Designing a nanobody against small ribosomal subunit protein bS6

The target is small ribosomal subunit protein bS6 from Candidatus Collierbacteria: METQYELIALFPTKMNDIMAEKTLADLSKASKFKVVEVDKWGIKQLAYPIKKETKAYYLRLVIEGGDTKTLANSLKLDESLLRHLLVKSDAKVPAKKAVKVGKETK

The starting nanobody, numbered sequentially rather than by an antibody scheme: QVQLVQSGGGLVQAGGSLRLSCAASVRLSSFSMMGWYRQAPGKQRELVADILLGGIPSYADSGKGRFTISRDNAKNTVYLQMNRLKPEDTAVYYCHARYRGASGAEAWGQGTQVTVSS

The two are predicted to dock like this:
């Protein structure tokens, strides 16, 4: 089983969900990650502007197996993103949701 | 099992303020997202505010400019400061957290009633 990561990214609302998803997936795959899950969290009002945007489209990916240094650098350099959060999976988390999909391991 | 223990609700007159608290049984860094939802009678549960690990807060339109989400990492506690309360803010408020990582597991607080009288 490969190490899994959660990648959360904020995009400008002018970028539709299909383009945002492709952008994040392409960056992940270029860094040798496999995309395991995509969650579309939708548009949220930001507490303060980021790159002049007052709203953001939130997208969450579960990715695995890739080069985290390469991906982190690519995310920092990509001007289409407002912000990102890349975190390793926490082994202490209950696995209730994982039972539904059938592809996750214990 | 993680517990989210809420406090700070109650009855308040329109124009008043309340601060809701949600204490987690684990460090807040265990969650990629924490926030507050509310549910009024006969309505679906709706997002009020959330805060991403790393500190980016967001708000629903209904509370923008009046509500502030914050956290105290040392106390493992997330707050919702609610100012200039209106009768339409009357609802049960729920603390919510999403564990960081692949599972997407969620935890919910027990709920606290907020009642705003005119």
């Amino acid at each position: 089983m490969e190490t899994q990561y959660e990648l959360i990214a904020l995009f400008p609302t002018k970028m539709n969900d299909i383009m945002a998803e492709k952008t994040l997936a392409d960056l992940s795959k270029a860094s040798k990650f496999k995309v395991v899950e995509v969650d579309k969290w939708g548009i949220k009002q930001l507490a303060y502007p980021i790159k002049k945007e007052t709203k953001a489209y939130y997208l969450r990916l579960v990715i695995e197996g890739g080069d985290t240094k390469t991906l982190a650098n690519s995310l920092k350099l990509d001007e289409s993103l407002l912000r990102h959060l890349l975190v390793k999976s926490d082994a202490k988390v209950p696995a209730k949701k994982a039972v539904k999909v059938g592809k996750e391991t214990k | 099992q993680v517990q989210l223990v809420q406090s700070g609700g109650g009855l308040v007159q329109a124009g008043g303020s309340l601060r809701l608290s949600c204490a987690a049984s684990v460090r807040l860094s265990s969650f990629s997202m924490m926030g507050w939802y509310r549910q009024a009678p006969g309505k679906q549960r709706e997002l009020v505010a959330d805060i991403l690990l790393g500190g980016i807060p967001s708000y629903a339109d209904s509370g923008k400019g009046r509500f502030t989400i914050s956290r105290d990492n040392a106390k493992n506690t997330v707050y919702l400061q609610m100012n200039r309360l209106k009768p339409e803010d009357t609802a049960v408020y729920y603390c919510h957290a999403r564990y960081r990582g692949a599972s997407g597991a969620e935890a919910w607080g027990q709920g606290t009633q907020v009642t705003v009288s005119s």

Every structure and effect on binding here is a computer prediction, and none has been measured.

1. Problem: The binder's Tyr59, in CDR2, rests on target Ala47 and pairs backbones with Gln45, while the backbone of Gly101, in CDR3, hydrogen-bonds to target Glu6 and Arg60. What happens with phenylalanine in place of Tyr59 and asparagine in place of Gly101? Solution: The mutant ranks lower, so the starting sequence remains the working design, the one each new mutant is built on and compared with. Phe59 keeps the tyrosine's contacts. Asn101 reaches target Val93 and Pro94 but loses the bond to Glu6. That loss is a plausible cause, though neither swap is tested alone.

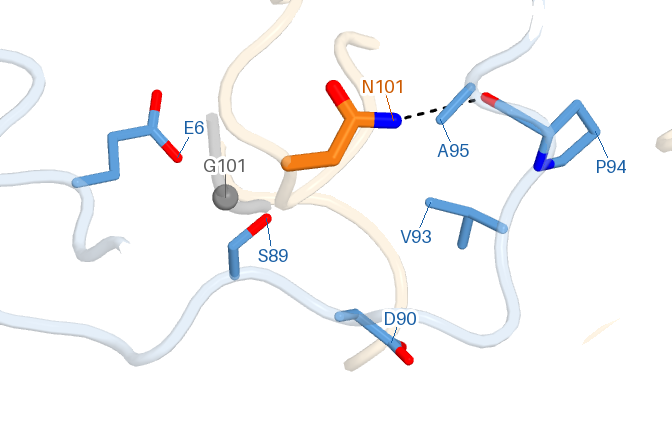
Asparagine in place of Gly101 near target Glu6, Val93 and Pro94, with the old side chain gray, the new one orange and target residues blue. Only one of the repeated predictions is pictured each time, with dashes for its possible hydrogen bonds; a bond that most other predictions lack is treated as absent in the text.

2. Problem: Gly104, in the binder's CDR3, only grazes target Arg60. What does arginine in its place do? Solution: This mutant ranks higher and becomes the working design. Arg104 forms salt bridges with target Glu37 and Asp39, and the binder's Ser103 now settles against target Val93. Reaching this acidic patch with a long, positive side chain apparently outweighs any repulsion from nearby Arg60.

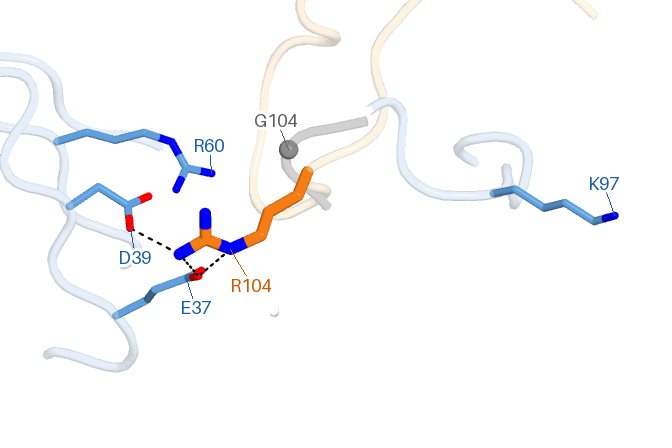
Arginine in place of Gly104, with target Glu37, Asp39 and Arg60.

3. Problem: The binder's Tyr59 lies against target Ala47 and bonds to the Gln45 backbone. How does serine in its place fare? Solution: The ranking is essentially unchanged, and the swap is not kept. Ser59 gives up the Ala47 contact but preserves the backbone bond, which suggests that the main chain matters more here than the ring.

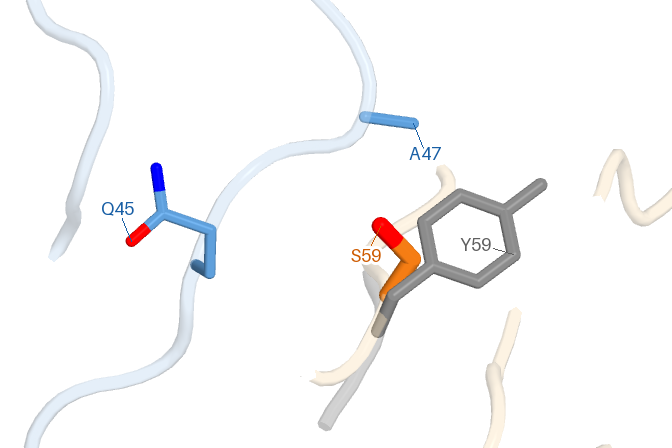
Serine in place of Tyr59, with target Gln45 and Ala47.

4. Problem: Ser58, in the binder's CDR2, sits against target Lys44. What comes of asparagine in its place? Solution: The mutant ranks far lower. Asn58 still touches Lys44 and even adds packing and a hydrogen bond with target Gln45, so the contacts do not explain the drop. Perhaps a larger side chain strains the backbone pairing on either side of it.

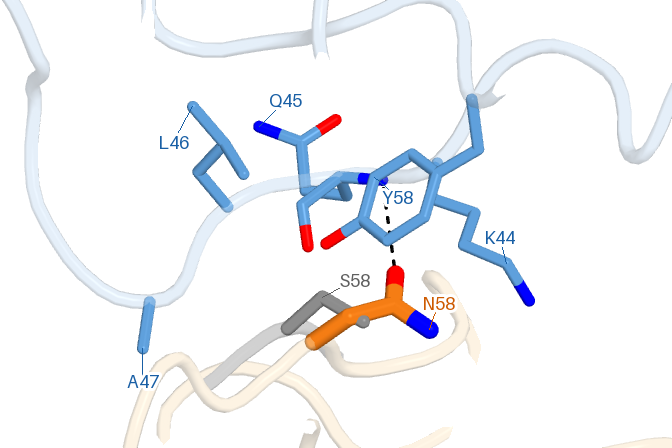
Asparagine in place of Ser58, with target Lys44, Gln45 and Ala47.

5. Problem: The binder's Ile56, in CDR2, leans on target Leu10 and Arg83, and its Tyr59 meets target Gln45 and Ala47. What about threonine in place of Ile56 together with serine in place of Tyr59? Solution: The pair ranks higher, and both swaps enter the working design. Ser59 retains its backbone bond, while Thr56 only brushes its surroundings, including target Leu10, Tyr58 and Arg83. Since Ser59 alone made little difference, the gain probably comes from Thr56 or the combination. No new contact accounts for it, but a smaller, more polar residue may sit more easily beside Arg83.

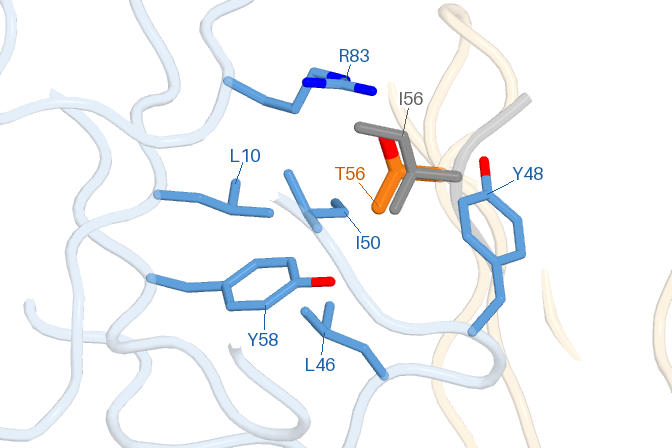
Threonine in place of Ile56, with target Leu10, Tyr58 and Arg83.

6. Problem: In the working design, Arg100 of CDR3 lies along target Val87 and Asp90 and hydrogen-bonds to the Lys88 backbone. What is the effect of serine in its place? Solution: It ranks lower, and the arginine stays. Ser100 makes only glancing contact with target Glu6 and Val87. It is probably too short to supply both the packing and the distant hydrogen bond.

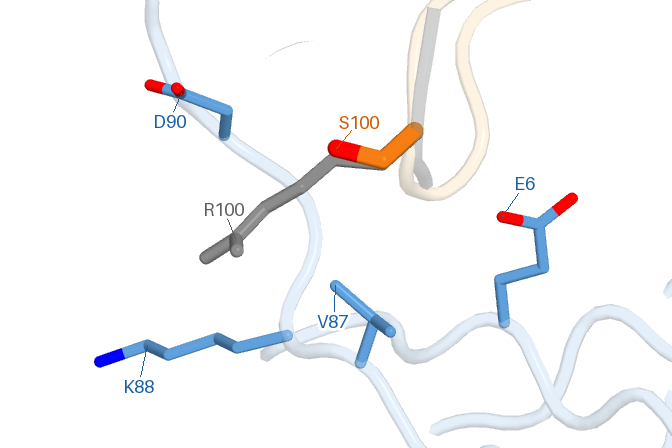
Serine in place of Arg100, with target Val87, Lys88 and Asp90.

7. Problem: The binder's Ser58 rests against target Lys44. How does tyrosine in its place do? Solution: This mutant ranks far lower, and the prediction cannot place it reliably on the target, so there are no new contacts to trust. Taken with the asparagine result, it suggests little room for anything larger than serine.

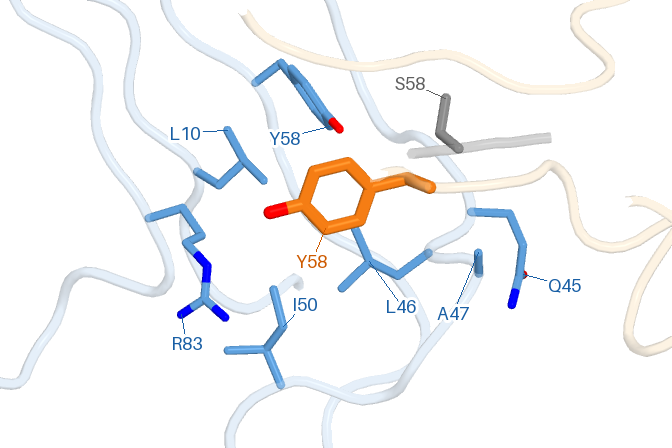
Tyrosine in place of Ser58, with target Gln45, Leu46 and Ala47.

8. Problem: In the binder's CDR2, Leu52 nestles against target Ile8 and Tyr58, and Thr56 lightly touches the area around target Leu10 and Arg83. What follows from tyrosine in place of Leu52 and tryptophan in place of Thr56? Solution: The result ranks far lower, with no dependable binding arrangement. The large rings may crowd the loop off the target's strands, but either swap could be responsible.

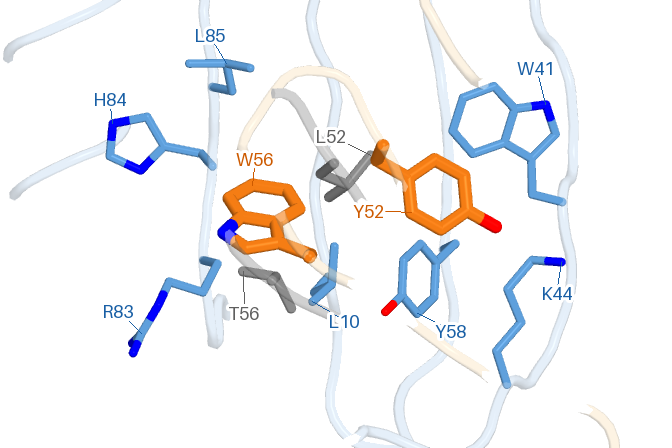
Tyrosine in place of Leu52 and tryptophan in place of Thr56, with target Leu10, Tyr58, Arg83 and Leu85.

9. Problem: Pro57, in the binder's CDR2, touches target Ala47 and Tyr48 and pairs backbones with Ala47. What does serine in its place bring? Solution: The mutant ranks higher and takes over as the working design. Ser57 keeps the backbone bond and sheds the packing, so added contact is not the reason. Without proline's rigid ring, the chain may line up more comfortably along the target.

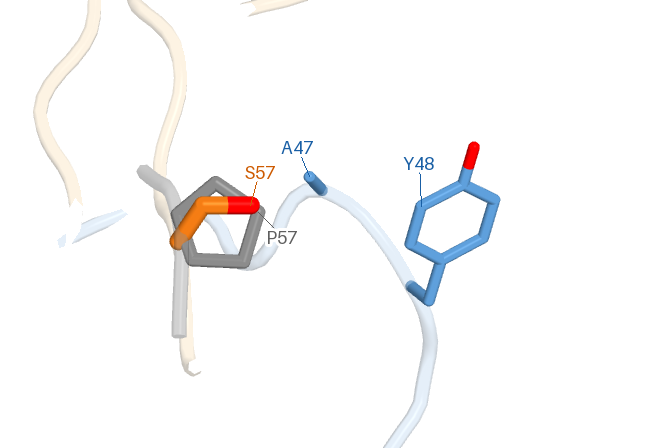
Serine in place of Pro57, with target Ala47 and Tyr48.

10. Problem: Tyr99, in the binder's CDR3, lies on target Val93 and Pro94. What changes with leucine in its place? Solution: The mutant ranks about level with the working design and is set aside. Leu99 only skims target Glu6 and Val93, while the binder's Ser103 gains a backbone hydrogen bond to target Arg60. Either the ring contributes little or the new bond makes up for it.

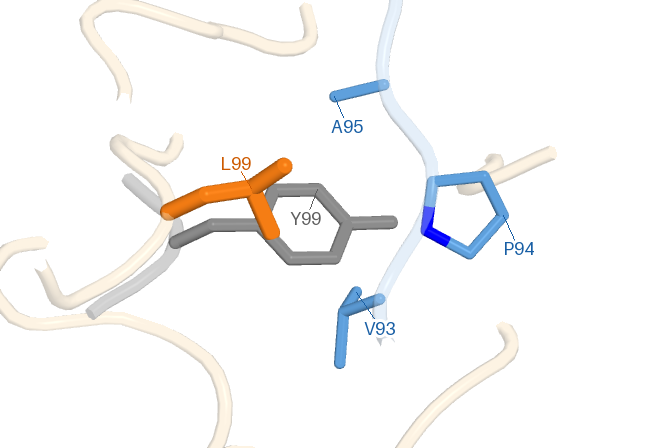
Leucine in place of Tyr99, with target Val93 and Pro94.

11. Problem: The binder's Arg100 engages target Val87, Lys88 and Asp90, and its Ala102 tucks against target Gln4 and Val62 with a backbone bond to Ser89. What happens with methionine in place of each? Solution: The double mutant ranks lower, and the nanobody shifts on the target. Met100 touches target Glu6 and Val87, and Met102 touches Gln4 and Val36, but the bonds to Lys88 and Ser89 are gone. New contacts elsewhere evidently do not compensate. Methionine cannot reproduce arginine's hydrogen bonding and may overfill alanine's spot, though the two effects cannot be separated.

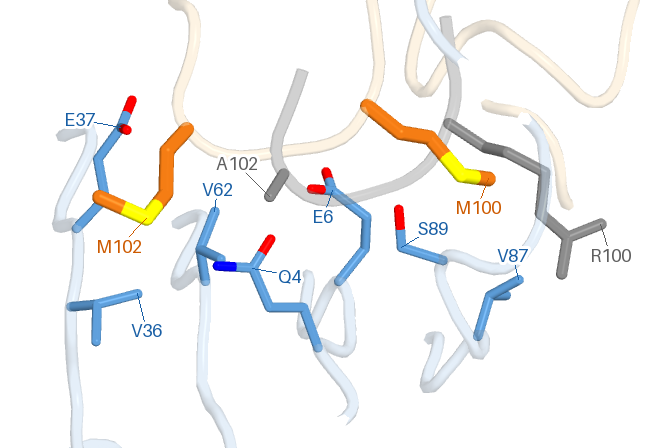
Methionine in place of both Arg100 and Ala102, with target Gln4, Glu6, Val36, Val87 and Ser89.

12. Problem: Asp50, in the binder's CDR2, forms a salt bridge with target Lys44. How does isoleucine in its place fare? Solution: The mutant ranks far lower. Ile50 presses against target Lys44 and Tyr58 but cannot pair with the lysine's charge. The nanobody moves, and its Met33, Arg98 and Arg100 all lose contacts, so the salt bridge likely helps position the whole interface.

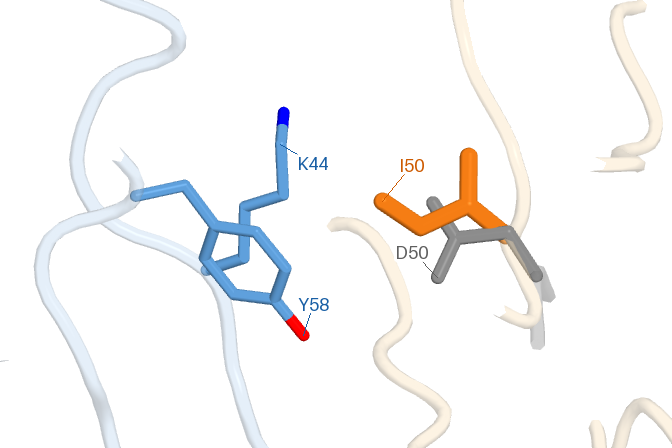
Isoleucine in place of Asp50, with target Lys44 and Tyr58.

13. Problem: Met33, in the binder's CDR1, sits against target Trp41 and Tyr58, and the Gly101 backbone bonds to target Glu6 and Arg60. What about leucine in place of Met33 and arginine in place of Gly101? Solution: Together they rank far lower, and the binder changes position. Leu33 keeps Trp41 but misses Tyr58. Arg101 loses the glycine's backbone bonds and only grazes target Glu37, Arg60 and Val93. Either loss could matter, since the swaps are not tested apart.

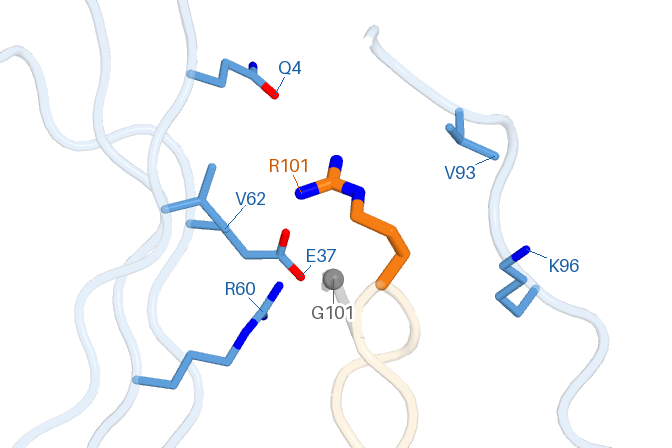
Arginine in place of Gly101, with target Glu37, Arg60 and Val93 and the old binder overlaid on the mutant's pose.

14. Problem: The binder's Asp50 pairs with the charge of target Lys44. What does tryptophan in its place do? Solution: It ranks far lower, and no trustworthy placement emerges. Like isoleucine, tryptophan removes the negative charge and adds hydrophobic bulk. Both results fit a need for a compact, acidic partner for Lys44.

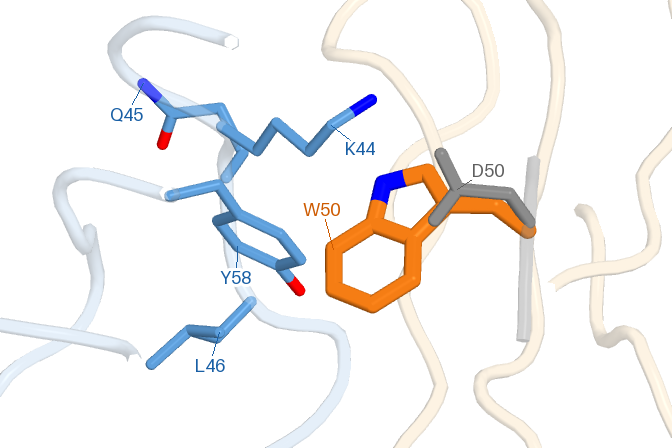
Tryptophan in place of Asp50, overlaid on the earlier design's pose, with target Lys44 and Tyr58.

15. Problem: Ser30, in the binder's CDR1, just reaches target Asp90, while Gly101 bonds through its backbone to target Glu6 and Arg60. What comes of aspartate in place of each? Solution: This mutant ranks far lower, with the nanobody displaced. Asp30 brings a negative charge close to target Asp90, and Asp101 trades the backbone bonds for contact with target Ala91. Repulsion and a disturbed CDR3 may both contribute.

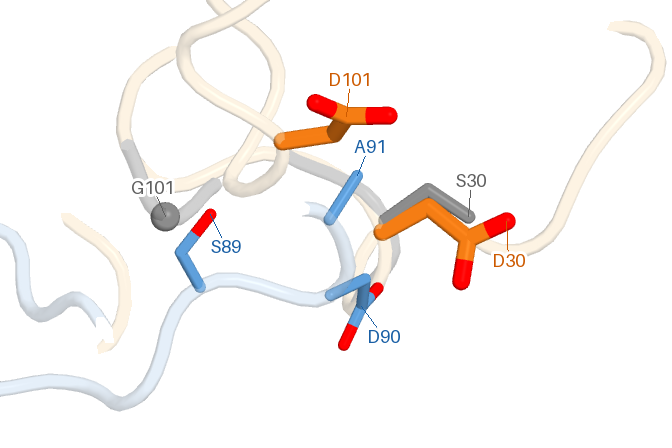
Aspartate in place of both Ser30 and Gly101, with target Asp90 and Ala91 and the old binder overlaid on the mutant's pose.

16. Problem: Ala105, in the binder's CDR3, makes faint contact with target Val93, Pro94 and Lys96. How does arginine in its place do? Solution: The ranking hardly moves, and the alanine stays. Arg105 finds no lasting partner on the target. Unlike its neighbor Arg104, it seems to have no acidic patch within reach.

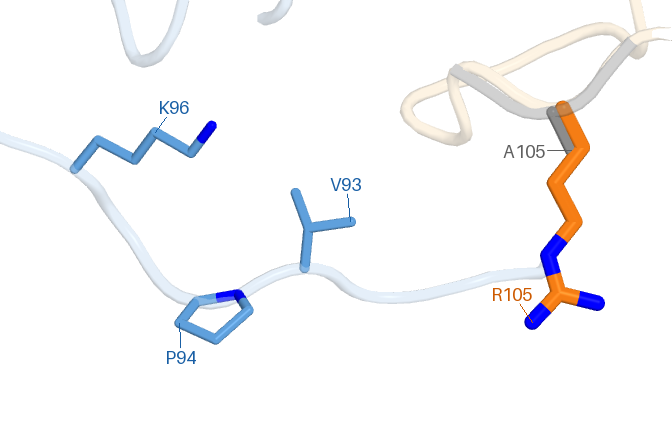
Arginine in place of Ala105, with target Val93, Pro94 and Lys96.

17. Problem: The binder's Arg100 meets target Val87, Lys88 and Asp90, and its Gly101 bonds to target Glu6 and Arg60. What happens with serine in place of Arg100 and alanine in place of Gly101? Solution: The mutant ranks far lower and is dropped. Ser100 touches Val87 and pairs backbones with Asp90 but loses the Lys88 bond. Ala101 holds on to Arg60 and loses Glu6. Serine alone cost less in an earlier working design, which hints that even a methyl group at position 101 is unwelcome.

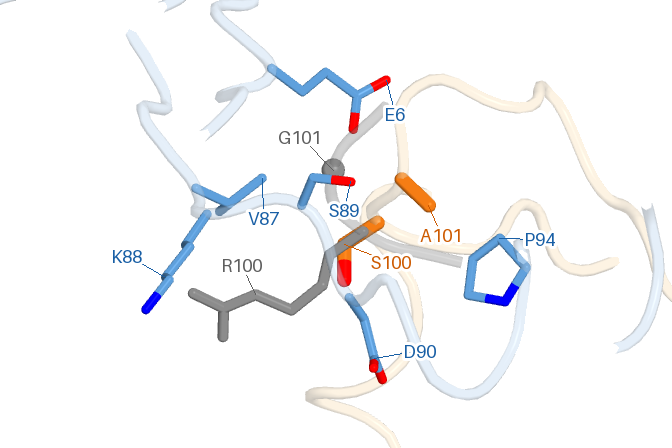
Serine in place of Arg100 and alanine in place of Gly101, with target Glu6, Val87, Lys88 and Asp90.

The best design overall carries threonine in place of Ile56, serine in place of both Pro57 and Tyr59, and arginine in place of Gly104. It ranks far higher than the start, and its interface is predicted with confidence.

Its sequence is: QVQLVQSGGGLVQAGGSLRLSCAASVRLSSFSMMGWYRQAPGKQRELVADILLGGTSSSADSGKGRFTISRDNAKNTVYLQMNRLKPEDTAVYYCHARYRGASRAEAWGQGTQVTVSS

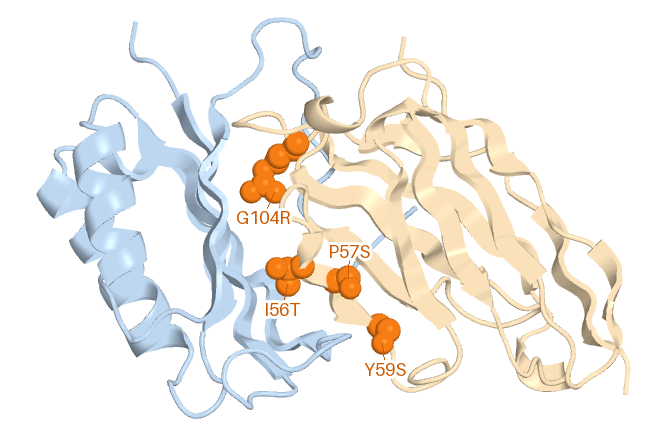
The final complex, with the target pale blue, the binder pale orange and the side chains that differ from the start as orange spheres.

So what does this target want from a binder? In CDR2, the predictions favor aspartate at position 50 to pair with target Lys44, followed by small polar residues at 56 to 59, where the backbone pairs with target Gln45 and Ala47. Position 58 does best as serine, while 59 tolerates either serine or tyrosine. The binder's Met33, Leu52 and Leu53 supply hydrophobic packing against target Trp41, Tyr58, Ile8 and Leu85, although none was varied alone.

In CDR3, the predictions favor arginine at 104 for target Glu37 and Asp39, and arginine at 100 to lie along target Val87 and reach the Lys88 backbone. Glycine looks safest at 101: every mutant that replaced it lost that position's bond to target Glu6 and ranked lower, though each carried a second swap. Positions 99 and 105 appear more forgiving.

The predictions argue against hydrophobic residues at binder position 50 and larger ones at 58. With less certainty, they also disfavor big rings at 52 and 56, bulk at 102, and a negative charge at 30, next to target Asp90.